# Side-chain changes in a minibinder against a Limnothrix DUF7734 protein

The starting design is a 63-residue minibinder that rests its second and third helices against a DUF7734 domain-containing protein from an unclassified Limnothrix.

Target sequence: MTLLQRLERYTQGRSTEVWIVHAIVDGEPDQVMVFKGFSSSLMRPTAFDPDVPVLPPDATITAVDRAMAPFKPTEPRYLDQGLSIDHVDALLAAADC

Starting binder sequence: GGRPLTEKERRELEEYVVRNVSPENRNKALRILKSYFRRGGSVEEAIEGLEAFLQMAAVALYQ

Folding the sequences together gives this model.
Amino acid sequence: MTLLQRLERYTQGRSTEVWIVHAIVDGEPDQVMVFKGFSSSLMRPTAFDPDVPVLPPDATITAVDRAMAPFKPTEPRYLDQGLSIDHVDALLAAADC
Amino acid sequence: GGRPLTEKERRELEEYVVRNVSPENRNKALRILKSYFRRGGSVEEAIEGLEAFLQMAAVALYQ
Repeated sequence: MTLLQRLERYTQGRSTEVWIVHAIVDGEPDQVMVFKGFSSSLMRPTAFDPDVPVLPPDATITAVDRAMAPFKPTEPRYLDQGLSIDHVDALLAAADC
Repeated sequence: GGRPLTEKERRELEEYVVRNVSPENRNKALRILKSYFRRGGSVEEAIEGLEAFLQMAAVALYQ
């Protein structure tokens, strides 16, 4: 199960949280929003097929932000900011995700 | 997991997307709707979830 799939599962029951995954895709910055069980890039086109990952397998995740919904970039209400993959893994494991 | 769409459900979702979603967002919308049905949702619930997601994504982009 990929990190995004785990975050999708986590947010299905947590409609008050919006997560932003920061990544490098083909050398360019990308932001993937995860909200209410779904994920989509805010910057790149989204594949039609749900079996095609939102982030390609060679993407590098650089940081993860967790915020209260709604997410307003000019006035964000972060619960956690700048989380590493290891920190997110621990949080999701504690939530059985 | 999840279940396949019925023919009626597929037509309803396709009609909704053509009528209500801009061309540049249609792949994103169809992806979300299909993912929702894999989880056992109804057409009405899938549309509600999609609208909430697209609204949140629009807020994130315009700020």

Binder helix 2 lies along target Phe38 and the loop from Thr46 to Val52, where binder Arg31 hydrogen-bonds to the backbone. On helix 3, binder Phe53 and Met56 cover a hydrophobic strand surface around target Met33 and Phe35. All structures and effects described here come from computation, with no experimental measurement. Each step is compared with the baseline, the best design up to that point.

## 1. p.Glu45Asp and p.Ala52Gln

With p.Glu45Asp and p.Ala52Gln, the modelled complex seems more tightly bound. On helix 3, Asp45 forms a salt bridge with target Lys36, where glutamate had no stable partner. Ala52 only grazed the target, whereas the longer Gln52 reaches target Val18, Met33, Phe35, Pro70 and Phe71 and hydrogen-bonds to the Phe71 backbone. Either change could account for the gain, and both enter the baseline.

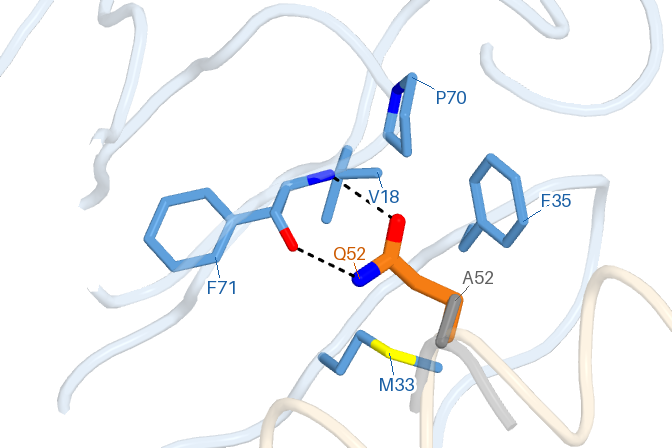
p.Ala52Gln, with the old binder overlaid on the new pose, showing the old side chain in gray, the new in orange and target Val18, Met33, Phe35, Pro70 and Phe71 in blue. Only one of the repeated predictions is pictured each time, with dashes for its possible hydrogen bonds; the text goes by what most predictions agree on, which may be fewer bonds.

## 2. p.Arg38Glu and p.Met56Gln

Predicted affinity with p.Arg38Glu and p.Met56Gln is severely compromised. No reliable pose emerges, so any explanation rests on the old contacts. Binder Arg38 paired with target Asp51, which glutamate would tend to repel. Binder Met56 sat among target Val18, Ile20, Met33, Leu42 and Phe71, probably a poor environment for a polar amide. Neither change is kept.

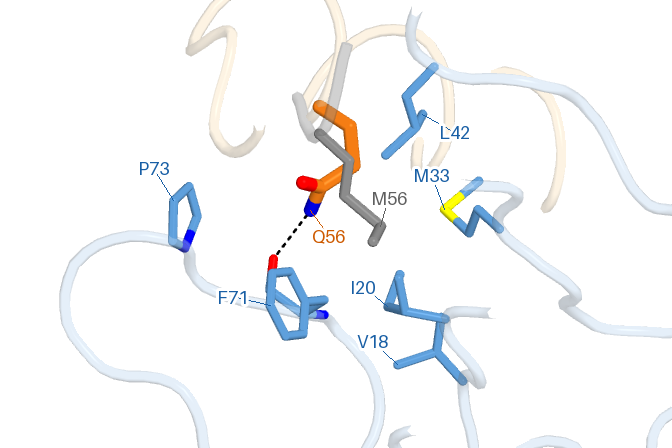
p.Met56Gln with target Val18, Ile20, Met33, Leu42, Phe71 and Pro73.

## 3. p.Arg31Glu and p.Ser35His

Together, p.Arg31Glu and p.Ser35His hurt predicted binding. Binder Arg31 hydrogen-bonded to the target backbone at Ala47, Asp49, Pro50 and Val52, while Glu31 retains only a contact with Phe48. A carboxylate cannot donate hydrogen bonds to backbone carbonyls, which plausibly outweighs the new contact between binder His35 and target Phe38. The baseline stands.

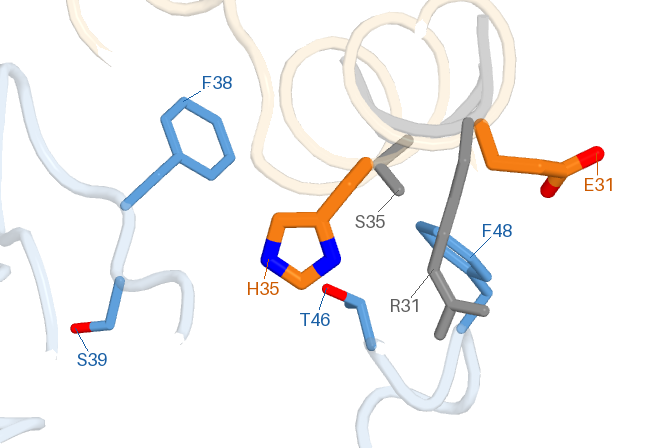
p.Arg31Glu and p.Ser35His near target Phe38, Ser39, Thr46 and Phe48, with the old binder overlaid on the new pose.

## 4. p.Arg39His

The computed effect of p.Arg39His is neutral for binding. Arg39, on helix 2, touched target Gly37 and hydrogen-bonded to its backbone, whereas the shorter histidine finds no lasting partner. Losing these contacts at so little cost suggests that they contribute little. Arg39 stays in the baseline.

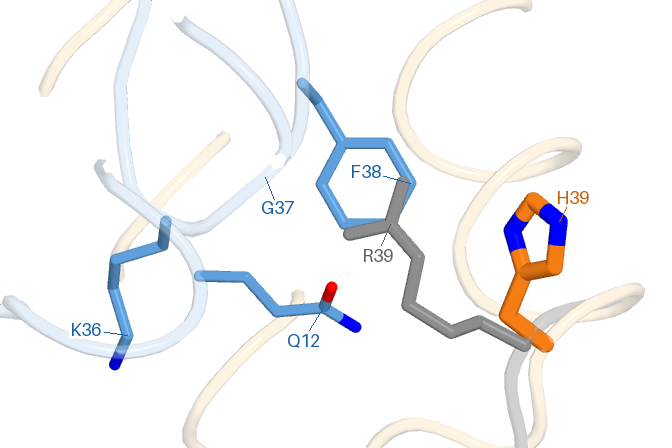
p.Arg39His with target Gln12, Lys36, Gly37 and Phe38.

## 5. p.Ala60Val

According to the prediction, p.Ala60Val makes the binder no better or worse at holding the target. Near the end of helix 3, valine keeps alanine's contact with target Leu42 and also reaches Met43. The site appears to accept the extra hydrophobic bulk without rewarding it, and the change is dropped.

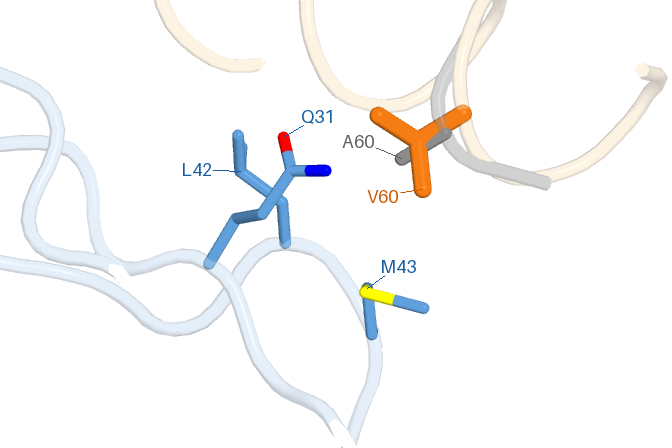
p.Ala60Val with target Gln31, Leu42 and Met43.

## 6. p.Arg39Gln

With p.Arg39Gln, the modelled complex seems about as tightly bound. Glutamine preserves the bond to the target Gly37 backbone and adds one to Gln12. Elsewhere, binder Glu48 meets target Phe35, while binder Tyr36 loses its bond to the target Lys36 backbone. A positive charge at position 39 looks dispensable, and the baseline is unchanged.

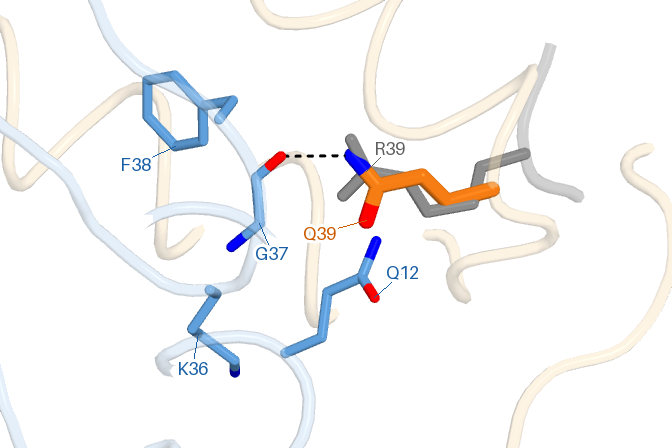
p.Arg39Gln with target Gln12, Lys36, Gly37 and Phe38.

## 7. p.Asn27Gln

Predicted affinity with p.Asn27Gln is improved. On helix 2, Gln27 still leans against target Phe48 and now hydrogen-bonds to the Thr46 backbone, probably because the extra methylene brings its amide within reach. Binder Lys28 also settles against target Arg44, and binder Arg39 against target Gln12. The change is carried forward.

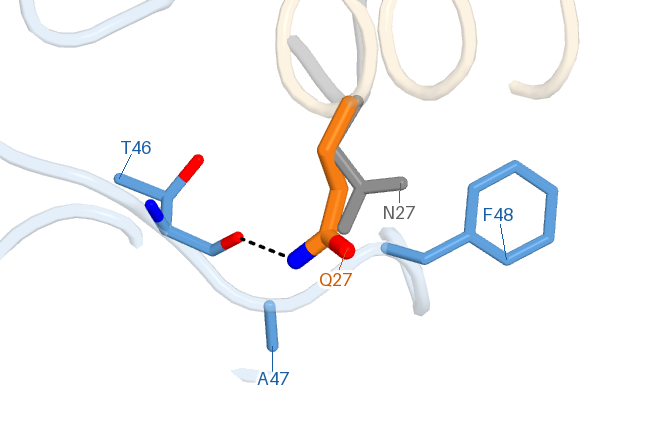
p.Asn27Gln with target Thr46, Ala47 and Phe48.

## 8. p.Gly49Ile

The p.Gly49Ile change helps binding in the model. Glycine, on helix 3, made only glancing contact with the target. Isoleucine fits against target Phe35, Lys36 and Phe38, apparently filling a gap beside the aromatic rings with nonpolar surface. Replacing a flexible glycine may also steady the helix. Ile49 joins the baseline.

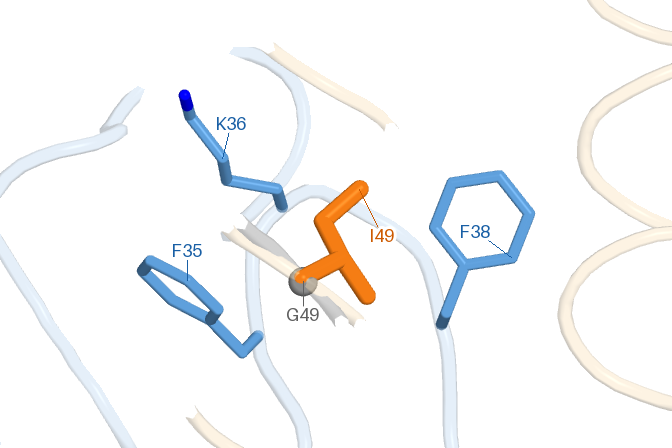
p.Gly49Ile with target Phe35, Lys36 and Phe38.

## 9. p.Tyr36Leu and p.Leu61Ala

The computed effect of p.Tyr36Leu with p.Leu61Ala is favorable for binding. Leu36, on helix 2, contacts target Phe38 just as tyrosine did, and binder position 61 has no persistent contact immediately before or after the change. The contacts therefore do not explain the gain, and neither change can be credited alone. Both are retained.

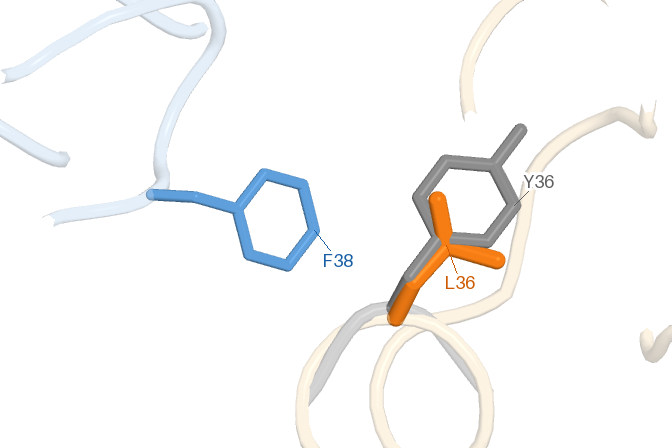
p.Tyr36Leu beside target Phe38.

## 10. p.Leu36Arg and p.Met56Asn

According to the prediction, p.Leu36Arg and p.Met56Asn make the binder much worse at holding the target. Arg36 gives up target Phe38 and only brushes Lys36. Asn56 gains a hydrogen bond to the target Phe71 backbone but no longer reaches Val18 or Ile20. Both changes put polar groups where nonpolar ones fitted, a likely cause of the loss. As in step 2, the share due to position 56 is not isolated. Both changes are discarded.

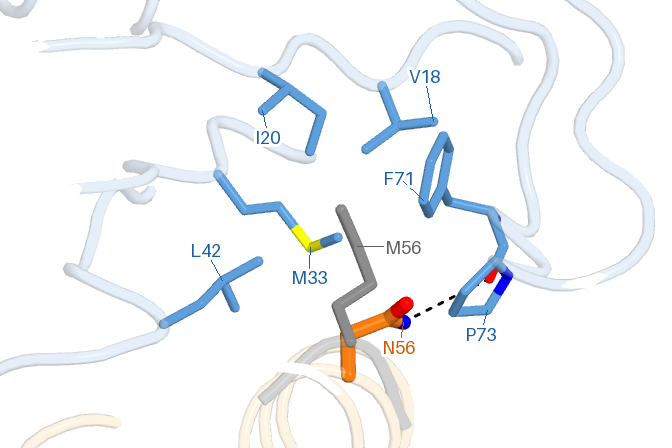
p.Met56Asn with target Val18, Ile20, Met33, Leu42, Phe71 and Pro73.

## 11. p.Ser35Gly

With p.Ser35Gly, the modelled complex seems just as tightly bound. Binder Ser35 rested against target Phe38, while glycine scarcely reaches Phe38 or Pro50. Packing also loosens between binder Lys28 and target Ser41, and between binder Ile32 and target Ser40. These losses appear tolerable, but the baseline keeps serine.

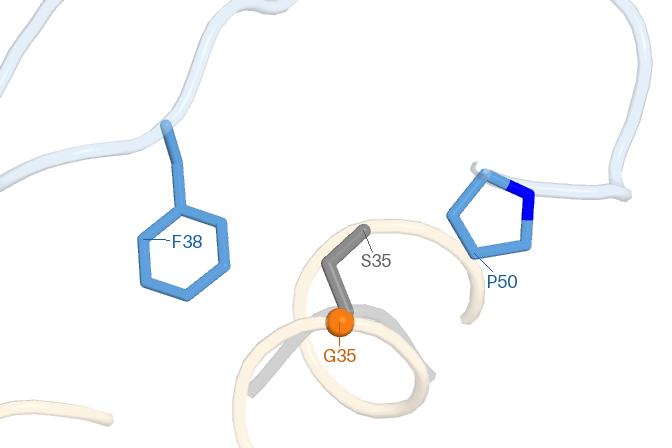
p.Ser35Gly with target Phe38 and Pro50.

## 12. p.Lys28Arg and p.Gln55Glu

Predicted affinity with p.Lys28Arg and p.Gln55Glu is essentially unaltered. On helix 2, Lys28 hydrogen-bonded to the target backbone at Ser41 and Arg44, and arginine does so at Ser41 and Leu42. On helix 3, Glu55 touches target Pro73 as glutamine did. Similar interactions seem to replace the old ones, and neither change is adopted.

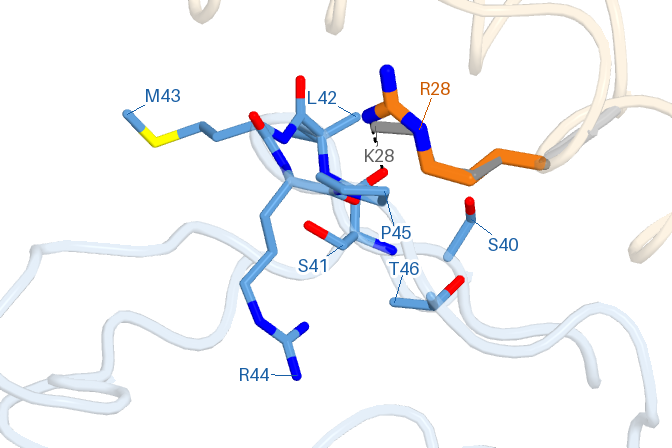
p.Lys28Arg with the target segment from Ser40 to Thr46.

## 13. p.Lys28Arg and p.Ser35Gly

Combining p.Lys28Arg with p.Ser35Gly hurts predicted binding, although each appeared in a neutral step. Arg28 keeps the backbone bonds to target Ser41 and Arg44 and adds a bond to Ser40, while Gly35 again largely leaves target Phe38. However, binder Gln27 loses its hold on target Thr46 and Phe48. The pair may shift helix 2 enough to undo the gain of step 7, and it is not kept.

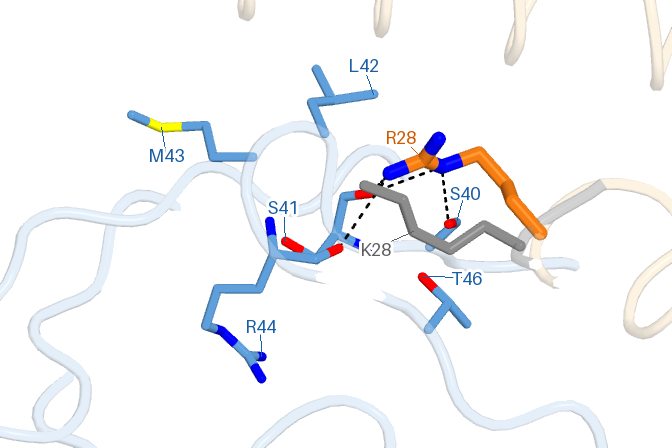
p.Lys28Arg with target Ser40, Ser41, Leu42, Met43, Arg44 and Thr46.

## 14. p.Lys28Arg and p.Ile49Leu

The computed effect of p.Lys28Arg with p.Ile49Leu is neutral for binding. Arg28 bonds to the target backbone at Ser41, Leu42 and Arg44. Leu49 keeps target Phe35 and Phe38 but loses Lys36, and binder Arg31 loses its bond to target Asp49. Gains and losses may cancel, with leucine apparently an adequate cover for the aromatic patch. The baseline stands.

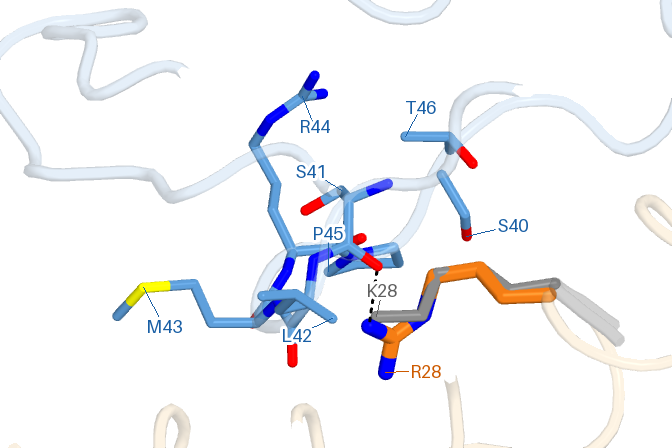
p.Lys28Arg alongside target residues Ser40 through Thr46.

## 15. p.Lys28Tyr and p.Arg31His

According to the prediction, p.Lys28Tyr and p.Arg31His make the binder far worse at holding the target. Tyr28 loses the backbone bonds to target Ser41 and Arg44. His31 bonds to the target backbone at Thr46 in place of Ala47, Asp49 and Val52, and binder Gln27 and Leu30 both part from target Phe48. The rings probably cannot reproduce the reach of long, flexible cationic side chains. Both changes are rejected.

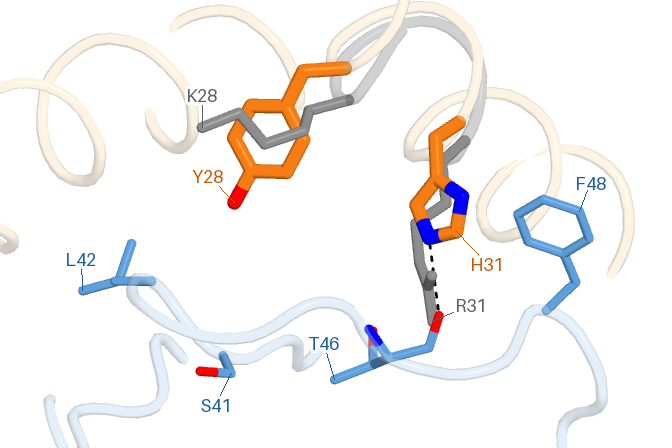
p.Arg31His and p.Lys28Tyr near target Ser41, Leu42, Thr46 and Phe48, with the old binder overlaid on the new pose.

## 16. p.Arg31Ser and p.Glu48Ser

With p.Arg31Ser and p.Glu48Ser, the modelled complex seems more loosely bound. Ser31 only skims target Thr46, forfeiting arginine's bonds to the loop backbone, and binder Gln27 loses its contacts too. On helix 3, Ser48 replaces a salt bridge to target Lys36 with a hydrogen bond and leaves Phe35. Either change could contribute, though the result fits the earlier losses on replacing Arg31. Neither is kept.

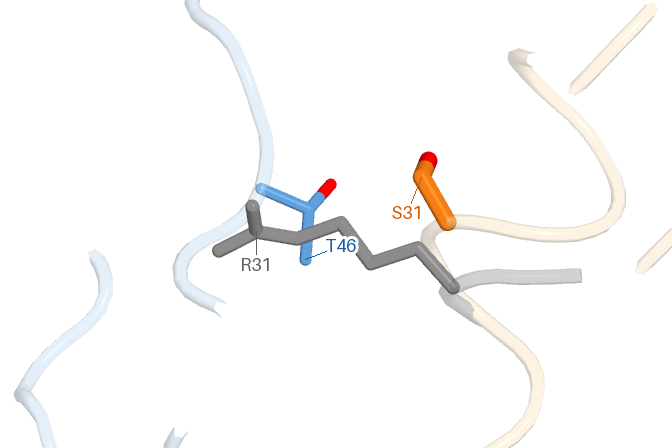
p.Arg31Ser near target Thr46, with the old binder overlaid on the new pose.

## 17. p.Arg39Lys

Predicted affinity with p.Arg39Lys is about the same. Lysine keeps target Phe38, exchanges the Gln12 contact for a salt bridge with Glu8, and bonds to the backbone at Gly37 instead of Lys36. Binder Arg31 meanwhile loses its bond to target Asp49. Position 39 again appears permissive, and arginine remains.

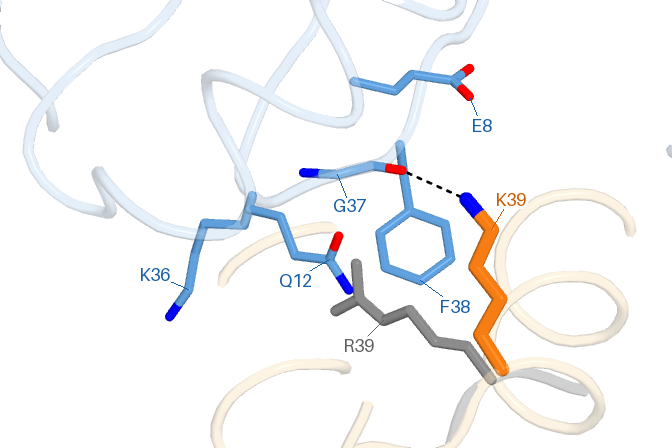
p.Arg39Lys with target Glu8, Gln12, Lys36, Gly37 and Phe38.

## Final design

The best design is the baseline reached in step 9, carrying p.Asn27Gln, p.Tyr36Leu, p.Glu45Asp, p.Gly49Ile, p.Ala52Gln and p.Leu61Ala. It is predicted to bind far better than the starting design, and its interface is modelled with confidence.

Final binder sequence: GGRPLTEKERRELEEYVVRNVSPENRQKALRILKSLFRRGGSVEDAIEILEQFLQMAAVAAYQ

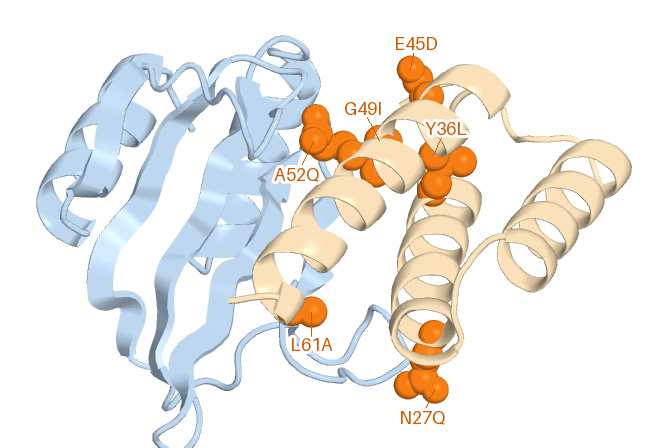
The final complex, with the target in pale blue, the binder in pale orange and side chains that differ from the start as orange spheres.

## What the target wants from a binder

On helix 2, the predictions favor long hydrogen-bond donors that reach the target's backbone: Gln27 for target Thr46, Lys28 for Ser41 and Arg44, and Arg31 for Ala47, Asp49 and Val52. Every variant lacking Arg31 fares worse, although each carries a second change.

Across the target's hydrophobic face, they favor mainly nonpolar side chains: Leu36 against target Phe38, isoleucine or perhaps leucine at binder position 49 against Phe35 and Phe38, and Phe53 and Met56 over target Met33 and Leu42. Binder Gln52 combines packing with a bond to the target Phe71 backbone, and the acidic Asp45 and Glu48 pair with target Lys36.

Binder positions 39 and 60 tolerate the substitutions tried, without predicted benefit. The predictions argue against acidic, short or ring-shaped replacements for Arg31, and against the combinations that put a polar amide at position 56. They also caution against assuming that tolerated changes combine safely, as Arg28 with Gly35 shows.